Designing a minibinder against a Klebsiella pneumoniae repressor

A lone tyrosine, third from the end of the chain, was the only aromatic residue in this binding site, a helical surface of mostly aliphatic side chains mixed with arginines and glutamates. The target was the metal/formaldehyde-sensitive transcriptional repressor of Klebsiella pneumoniae, and the binder an 84-residue minibinder that met it through helices 1 and 3. All structures and outcomes here were computed, with no experimental test.

Target sequence: MLLTRLKKIQGQSTALEKMLNREHECAEILQQLAAIRGAVNGMMLQVIQGHLTDHVVKEPDETQREADLETVMQVIKSYLK

Starting binder: SELSDDAKDLIKILRDLLEAIVKNPTEEALKKAEGIIKDAEKMAEEFKKKIDEDPNPSEDDIFRLELIEILLKILKEYIKKKRS

Predicted complex (target, then binder):
């Protein structure tokens, strides 16, 4: 799943490179960049959800659960500023 | 923007709530969390409505809404797990 999402981002990046090497309009470059940003954001959300599921919800050890929660919260703290 | 600030505040509330019930999952804390989750779900639906009505919504606000929805899902899954 994550590798499939990464391959999509790689393809989108290659398509952007081809656009830049040929005659293009600003609008099509911006549209491709927006698509890449959305794909990266989707991958980030999948990683965050998977970590919380596997290492917080499913983690039986209380100390490890608290530590793993702190880890993911540091990753998302930029969305609190 | 007011929407951006409201979304960040809700993420902080849900983060703090998850940290609290992970640290101390008493039945009283879990029941209180369910009430907060219901309020947060209503707020998230209002954020979604505002984003859907915007012809050019901020990618950051879209990301924040999706993160809010993930945190709500995780909170509910955790509470269910602790009560089973």
């Amino acid at each position: 799943m994550l590798l499939t999402r990464l391959k999509k981002i790689q393809g989108q990046s290659t398509a952007l490179e081809k656009m830049l090497n040929r005659e293009h309009e600003c609008a099509e470059i911006l549209q491709q960049l927006a698509a890449i940003r959305g794909a990266v954001n989707g991958m980030m959300l999948q990683v965050i959800q998977g970590h919380l599921t596997d290492h917080v919800v499913k983690e039986p050890d209380e100390t490890q659960r608290e530590a793993d929660l702190e880890t993911v919260m540091q990753v998302i703290k930029s969305y609190l500023k | 923007s007011e929407l951006s600030d409201d979304a960040k505040d809700l993420i902080k509330i849900l983060r703090d709530l998850l940290e609290a019930i992970v640290k101390n999952p008493t039945e009283e804390a879990l029941k209180k969390a369910e009430g907060i989750i219901k309020d947060a779900e209503k707020m998230a639906e209002e954020f979604k409505k505002k984003i859907d009505e915007d012809p050019n919504p901020s990618e950051d606000d879209i990301f924040r809404l999706e993160l809010i929805e993930i945190l709500l899902k995780i909170l509910k899954e955790y509470i269910k797990k602790k009560r089973s």

Each trial was made on, and compared with, the best design so far, called the reference. Target residues are labelled as such, and all others belong to the binder.

Trial 1 made Arg64→Val + Glu66→Val in helix 3. Arg64 had only grazed target Tyr79, while Glu66 lay against target Leu45. Predicted binding was essentially unchanged, and the starting design remained the reference. Val66 still met that leucine, Val64 had no steady partner, and Tyr78 lost its contact with target Val57. Neither original side chain seemed essential.

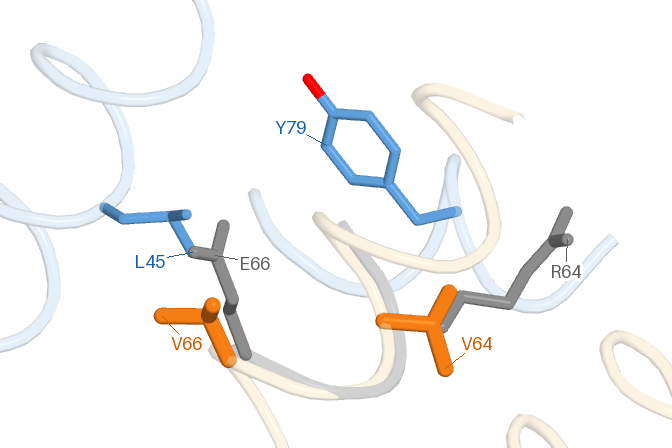
Arg64→Val + Glu66→Val near target Leu45 and Tyr79, with old side chains gray, new ones orange and target residues blue. Dashes in these pictures mark polar contacts in a single prediction; the description keeps to bonds found in a majority of the models.

Trial 2 combined Glu59→Leu + Glu66→Lys + Lys81→His along helix 3. Glu59 had touched target Arg37 and hydrogen-bonded to target Asn41, Glu66 rested on target Leu45, and Lys81 scarcely reached target Val57. Predicted binding improved, and this became the reference. Leu59 and Lys66 kept the existing packing, though the hydrogen bond went, and His81 settled against target Val57. Better coverage of that valine may have helped, but no mutation was tested alone.

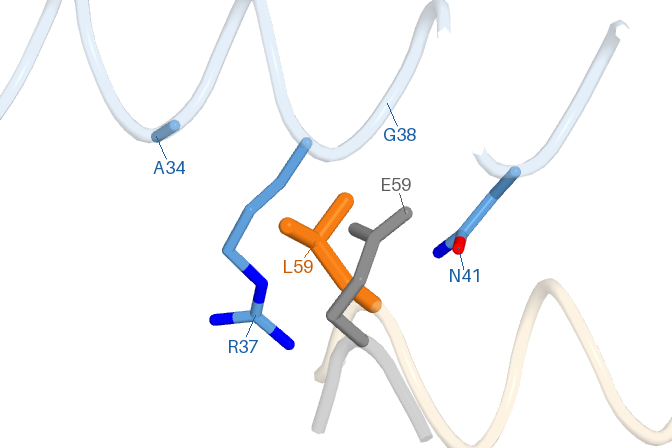
Glu59→Leu beside target Ala34, Arg37, Gly38 and Asn41.

Trial 3 tried Leu59→Met + Tyr78→Arg, whose original residues touched target Arg37 and Val57, respectively. The predicted effect was negative, and the pair was dropped. Met59 additionally reached target Gly38. Arg78 hydrogen-bonded to the backbone of target Val57 but also sat against target Arg65, so repulsion between the arginines may have outweighed the new contacts.

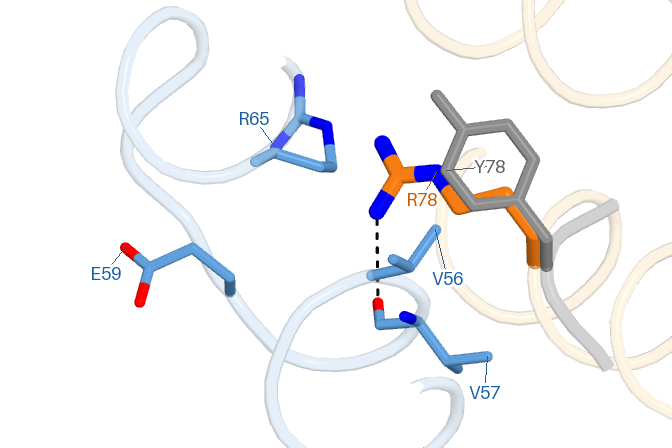
Tyr78→Arg with target Val56, Val57, Glu59 and Arg65.

Trial 4 introduced Lys8→Arg + Leu18→Phe + Leu71→Arg. In helix 1, Lys8 had brushed target Leu80 and Leu18 lay on target Leu69 and Met73; in helix 3, Leu71 hardly met target Leu52. The result was a large predicted loss, and the reference stood. The variant could not be placed reliably on the target. A bulky ring and a charge replacing two leucines might have upset packing at the interface or within the binder.

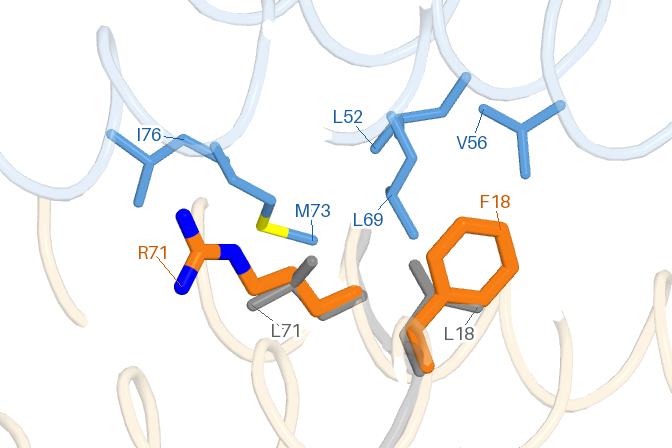
Leu18→Phe and Leu71→Arg, overlaid on the earlier pose, near target Leu52, Leu69 and Met73.

Trial 5 paired Leu67→Gln + Lys73→Gly in helix 3. Leu67 had contacted target Leu45 and Ile76, whereas Lys73 only skimmed target Gln49. Predicted binding was greatly reduced, and neither mutation was kept. No dependable binding arrangement emerged. A polar amide would suit those hydrophobic partners poorly, and glycine tends to destabilize helices, so either could have been responsible.

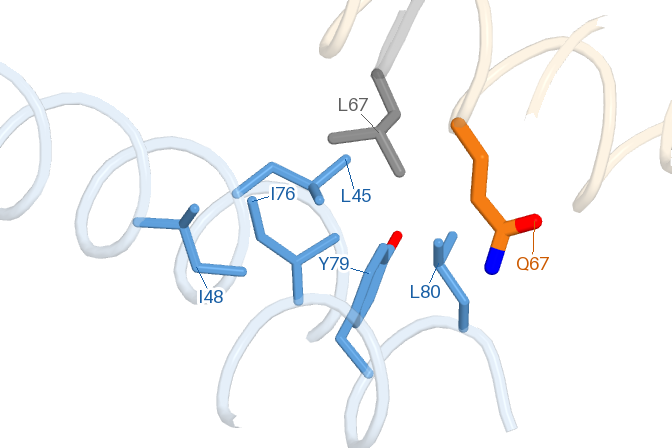
Leu67→Gln among target Leu45, Ile48, Ile76, Tyr79 and Leu80.

Trial 6 tested Phe63→Met + Glu77→His, also in helix 3. The Phe63 ring had nestled among target Asn41, Met44, Leu45 and Tyr79, and Glu77 touched target Val57. The pair was expected to hurt and was set aside. His77 kept its contact, but Met63 lost target Met44 and Tyr79. Although Arg64 and Leu67 gained contacts nearby, a flexible chain probably filled the space less well than a flat ring.

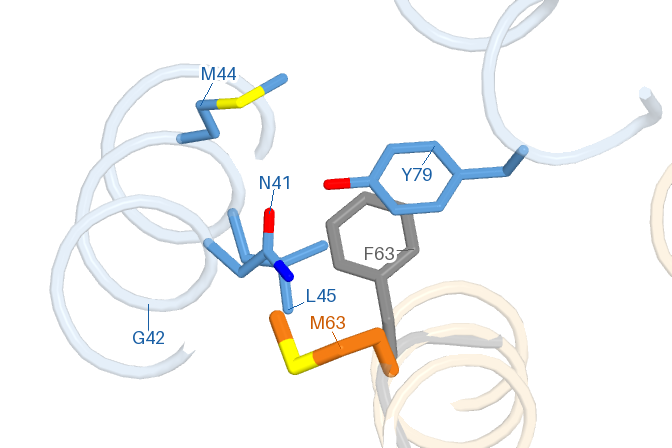
Phe63→Met with target Asn41, Met44, Leu45 and Tyr79.

Trial 7 made Glu19→Met + Leu59→Ala. Glu19, in helix 1, had lain across target Leu69 and Met73, and Leu59 against target Arg37. Predicted binding stayed about level, leaving the reference in place. Met19 retained only target Leu69, while Ala59 still reached target Arg37. Position 59 apparently did not need a large side chain.

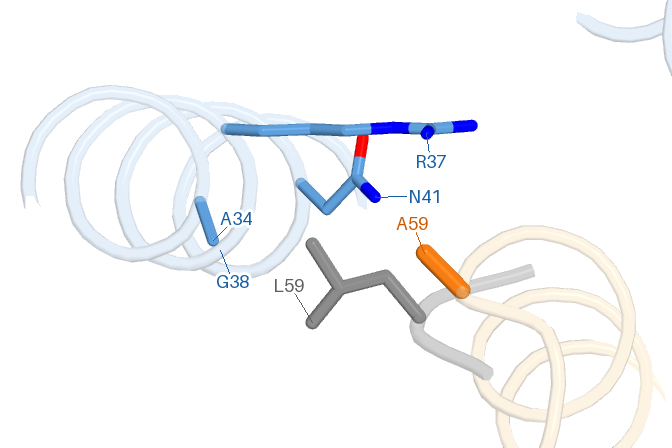
Leu59→Ala near target Ala34, Arg37, Gly38 and Asn41.

Trial 8 brought in Leu59→Val + Ile74→Leu. Leu59 had touched target Arg37, and Ile74, further along helix 3, sat against target Leu52, Thr53 and Val57. The predicted effect was strongly negative, so both were discarded. Without a trustworthy modelled complex, contacts could not explain it. Since position 59 had tolerated alanine, the shape of isoleucine at 74 was a plausible factor, though valine's weak preference for helices could also have mattered.

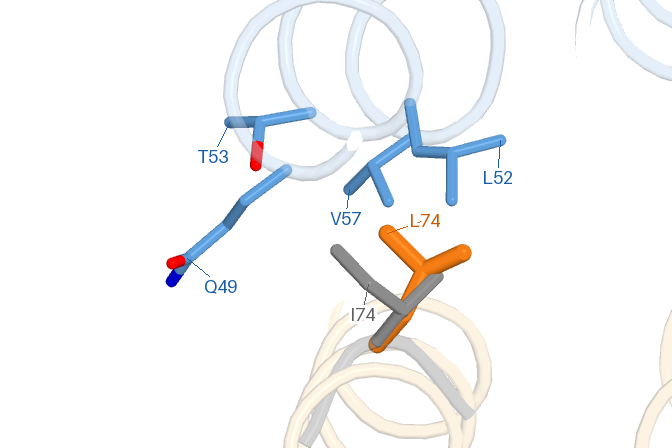
Ile74→Leu facing target Gln49, Leu52, Thr53 and Val57.

Trial 9 was the single mutation Lys82→Tyr, near the end of helix 3, where lysine had put a positive charge close to target Arg65. Predicted binding was effectively unchanged, and the mutation was not adopted. Tyr82 leaned on that arginine and hydrogen-bonded to it, as well as to the backbone of target Val57 and Glu59. The contacts did not account for the flat result; perhaps bonds at this edge merely replaced bonds to water.

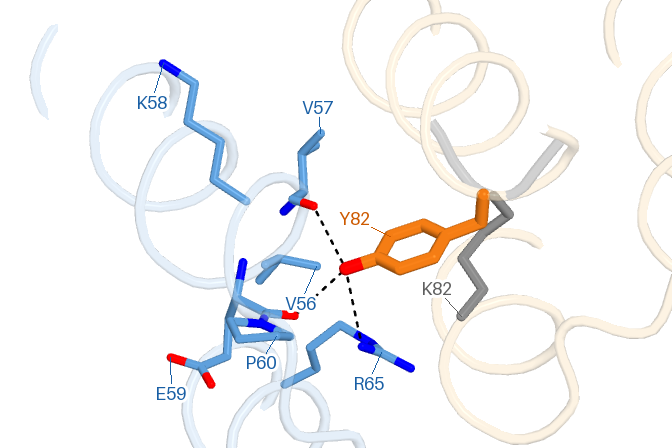
Lys82→Tyr beside target Val57, Lys58, Glu59 and Arg65.

Trial 10 combined Arg15→Tyr + Leu59→Ala + Phe63→Asp. Arg15, in helix 1, had contacted target Met73 and Lys77, Leu59 met target Arg37, and Phe63 spanned target Asn41, Met44, Leu45 and Tyr79. A large predicted loss ruled the set out. The binder shifted: Asp63 kept only target Leu45, Ala59 had no steady partner, and Leu18 and Glu19 left target Leu69. Tyr15 gained target Ile76, but putting a small charged group in place of the Phe63 ring likely cost more.

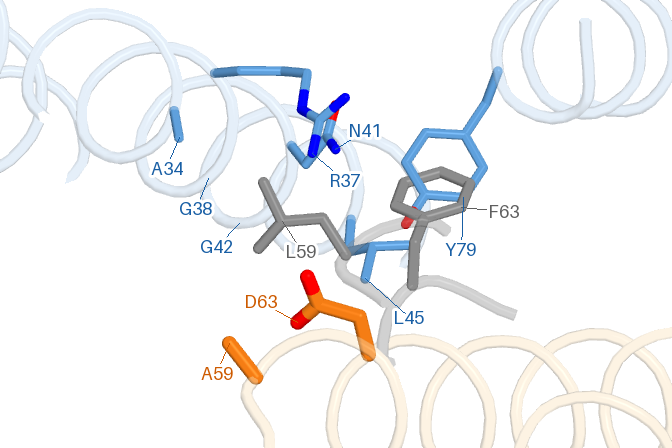
Phe63→Asp and Leu59→Ala with target Arg37, Asn41, Leu45 and Tyr79.

Trial 11 made only Ile11→Leu, in helix 1, where isoleucine had rested on target Leu80. This gave a predicted gain and became the reference. Leu11 kept the same partner, and Arg15 now reached it too. Moving the side-chain branch outward may have improved the fit, and leucine also favors a helix more than isoleucine does.

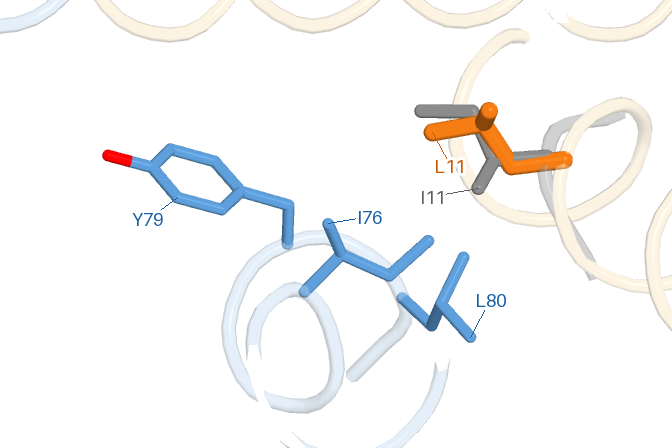
Ile11→Leu near target Ile76, Tyr79 and Leu80.

Trial 12 tried Glu19→Tyr + Lys82→Gln. Glu19 had touched target Leu69 while lying near the like-charged target Glu70, and Lys82 was still close to target Arg65. The predicted effect was positive, and both entered the reference. Tyr19 covered target Leu69 and Met73 and hydrogen-bonded to target Glu70, while Gln82 made little contact. Removing these same charges in trials 7 and 9 had brought no gain, so tyrosine's mix of packing and hydrogen bonding was a likely contributor, though it was not isolated.

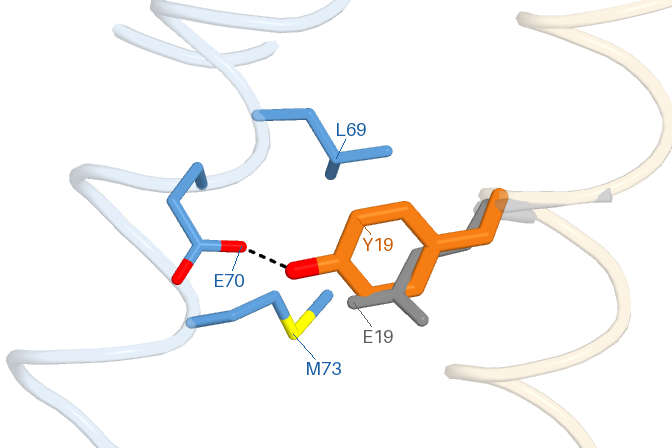
Glu19→Tyr with target Leu69, Glu70 and Met73.

Trial 13 introduced Val22→Ala + Arg64→Val + Leu67→Phe. Val22, in helix 1, had fitted against target Arg65, Glu66 and Leu69. Arg64 hydrogen-bonded to the backbone of target Tyr79, and Leu67 met target Leu45 and Ile76. Predicted binding was reduced, and the reference held. Ala22 traded its packing for a backbone hydrogen bond to target Arg65, Val64 and Lys8 lost their contacts, and Phe67 added target Ile48. The lost packing or crowding by the larger ring could have been the cause.

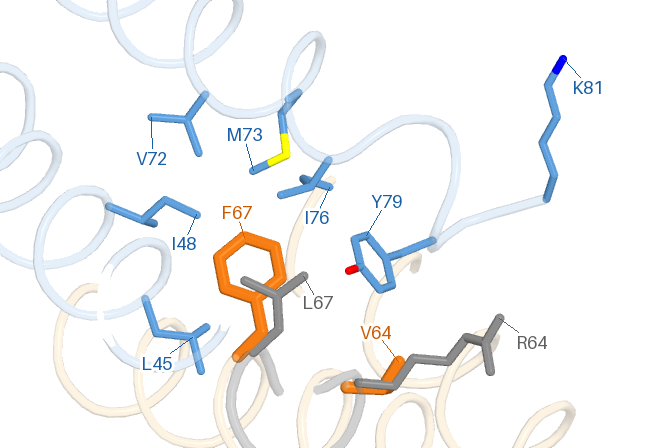
Leu67→Phe and Arg64→Val near target Leu45, Ile48, Ile76 and Tyr79.

Trial 14 made Lys8→Trp + Val22→Asn + Phe63→Tyr. Lys8 had engaged target Leu80 and Lys81, Val22 touched target Arg65, Glu66 and Leu69, and Phe63 occupied its site by target Met44 and Tyr79. These mutations were expected to hurt badly and were dropped. Trp8 found new partners and Asn22 formed hydrogen bonds, but Lys12, Leu11 and Arg15 all left target Leu80. Tyr63 bonded to the backbone of target Gly38 while losing target Met44 and Tyr79. The new interactions apparently could not replace the original hydrophobic fit.

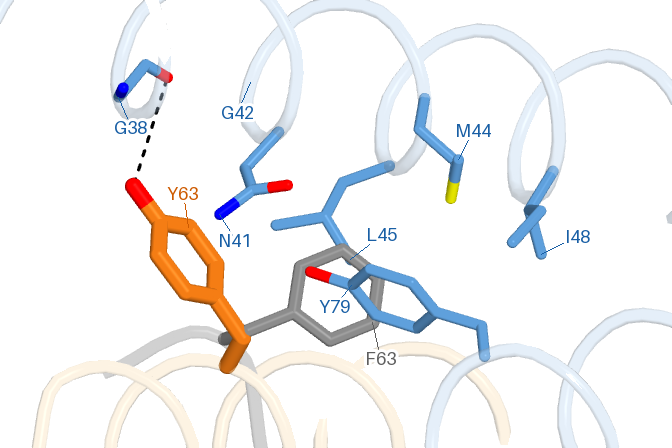
Phe63→Tyr among target Gly38, Asn41, Met44, Leu45 and Tyr79.

Trial 15 tested Val22→Glu + Ile74→Met + Tyr78→Ala. Val22 had lain by target Arg65, Glu66 and Leu69, Ile74 on target Leu52, Thr53 and Val57, and Tyr78 on that same valine. Predicted binding fell sharply, and nothing was carried forward. The binder's placement was too uncertain to read contacts from. Charging one hydrophobic contact while reshaping or trimming the others plausibly weakened the hold of both helices.

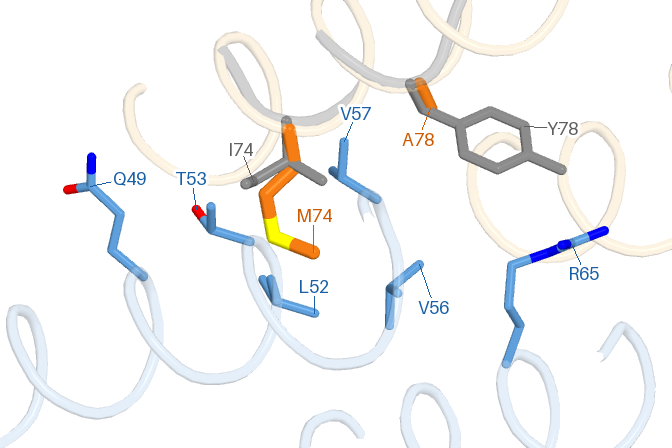
Ile74→Met and Tyr78→Ala, overlaid on the earlier pose, near target Leu52, Thr53, Val57 and Arg65.

Trial 16 examined Glu77→Ala alone, at a residue that had touched target Val57. The predicted effect was neutral, so glutamate stayed. Alanine preserved the contact, suggesting that the carboxylate contributed little.

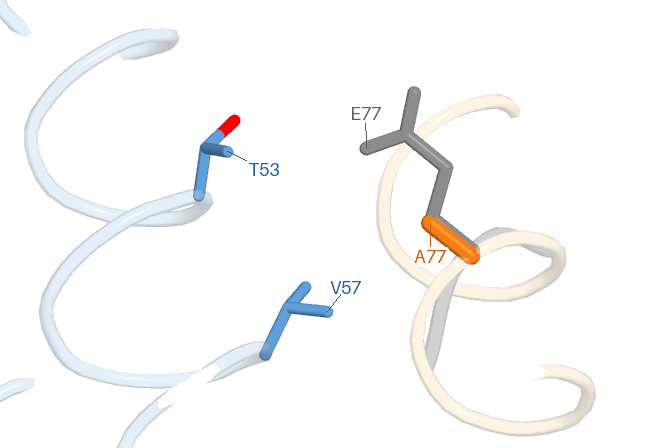
Glu77→Ala beside target Thr53 and Val57.

Trial 17 made Val22→Arg, replacing the compact side chain against target Arg65, Glu66 and Leu69. The predicted loss was large, and valine was retained. Arg22 contacted target Val56 and Arg65, bonding to the latter's backbone, but no longer met target Glu66 or Leu69. His81 also came away from target Val57. Excess length and a positive charge beside another arginine were the likely problems.

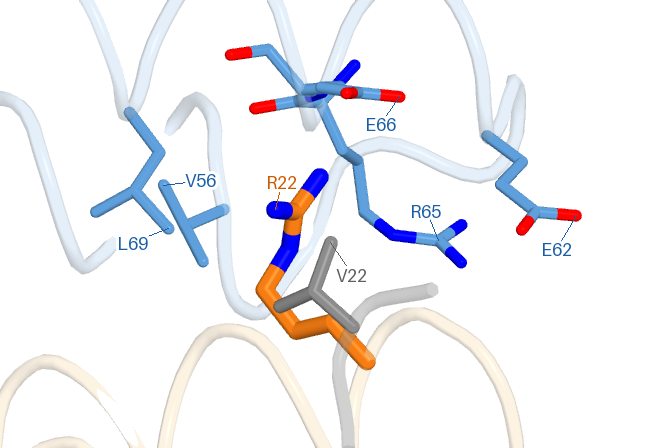
Val22→Arg with target Val56, Arg65, Glu66 and Leu69.

Trial 18 combined Lys12→Arg + Leu18→Val + Phe63→Tyr. In helix 1, Lys12 had touched target Leu80 and Leu18 target Leu69, while Phe63 met target Asn41, Met44, Leu45 and Tyr79. Predicted binding was reduced, and the set was not kept. Arg12 added a hydrogen bond to the backbone of target Leu80 and Val18 reached target Met73, but Tyr63 lost target Met44 and Leu45. As in trial 14, the extra hydroxyl may have displaced the ring.

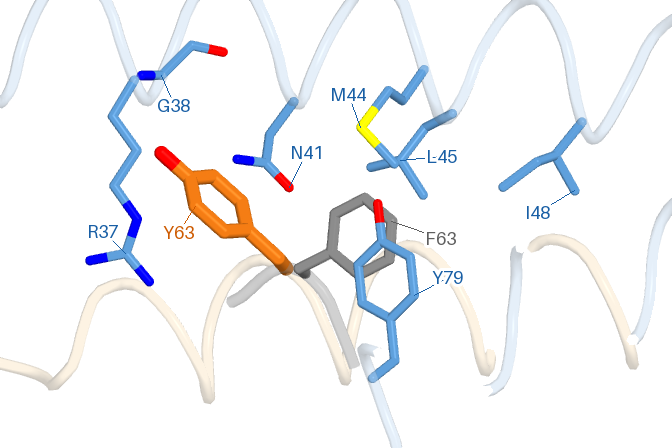
Phe63→Tyr near target Asn41, Met44, Leu45 and Tyr79.

Trial 19 tried Glu77→Ile, again at the contact with target Val57. Predicted binding was about the same, and the reference was kept. Isoleucine touched that valine just as glutamate and alanine had, so extra hydrophobic bulk seemed to offer nothing here.

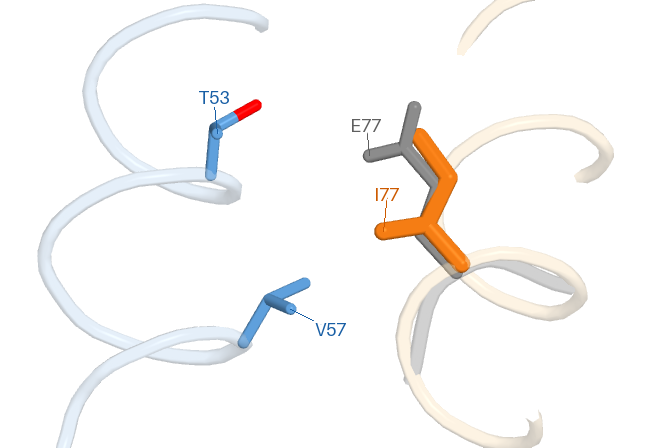
Glu77→Ile beside target Thr53 and Val57.

The best design overall came from trial 12 and carried Ile11→Leu + Glu19→Tyr + Glu59→Leu + Glu66→Lys + Lys81→His + Lys82→Gln. Its predicted binding was greatly improved over the start, and its interface was modelled with confidence.

Final binder: SELSDDAKDLLKILRDLLYAIVKNPTEEALKKAEGIIKDAEKMAEEFKKKIDEDPNPSLDDIFRLKLIEILLKILKEYIKHQRS

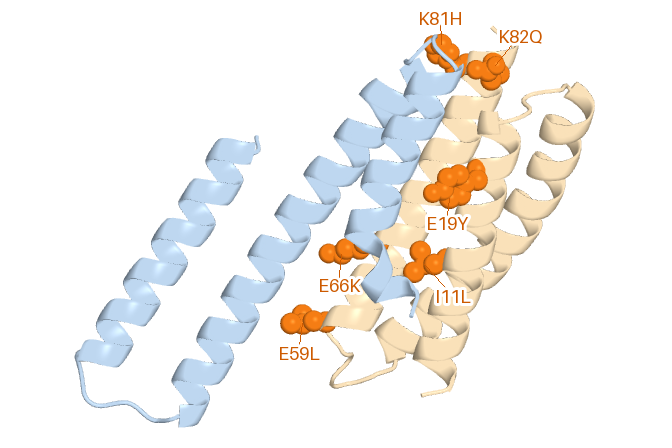
The final complex, with the target pale blue, the binder pale orange and side chains that differ from the start as orange spheres.

Taken together, the predictions favored closely fitted hydrophobic side chains on both helices. On helix 3, that meant Phe63 against target Met44, Leu45 and Tyr79, Leu67 against target Leu45 and Ile76, and Ile74, Tyr78 and His81 around target Val57. Every replacement of Phe63 lost target Met44 and accompanied a predicted loss, although positions 63, 67, 74 and 78 were only ever changed alongside others. Polar support came from Asp60, in a salt bridge with target Arg37.

On helix 1, the predictions favored Leu11 on target Leu80, Leu18 and a compact, nonpolar Val22 on target Leu69, and Tyr19, whose ring covered hydrophobic residues while it hydrogen-bonded to target Glu70. Positions 59, 66, 77 and 82 appeared more permissive. The changes to avoid were charged or polar groups at the central hydrophobic contacts, arginine next to target Arg65, and hydrogen bonds gained at the expense of packing.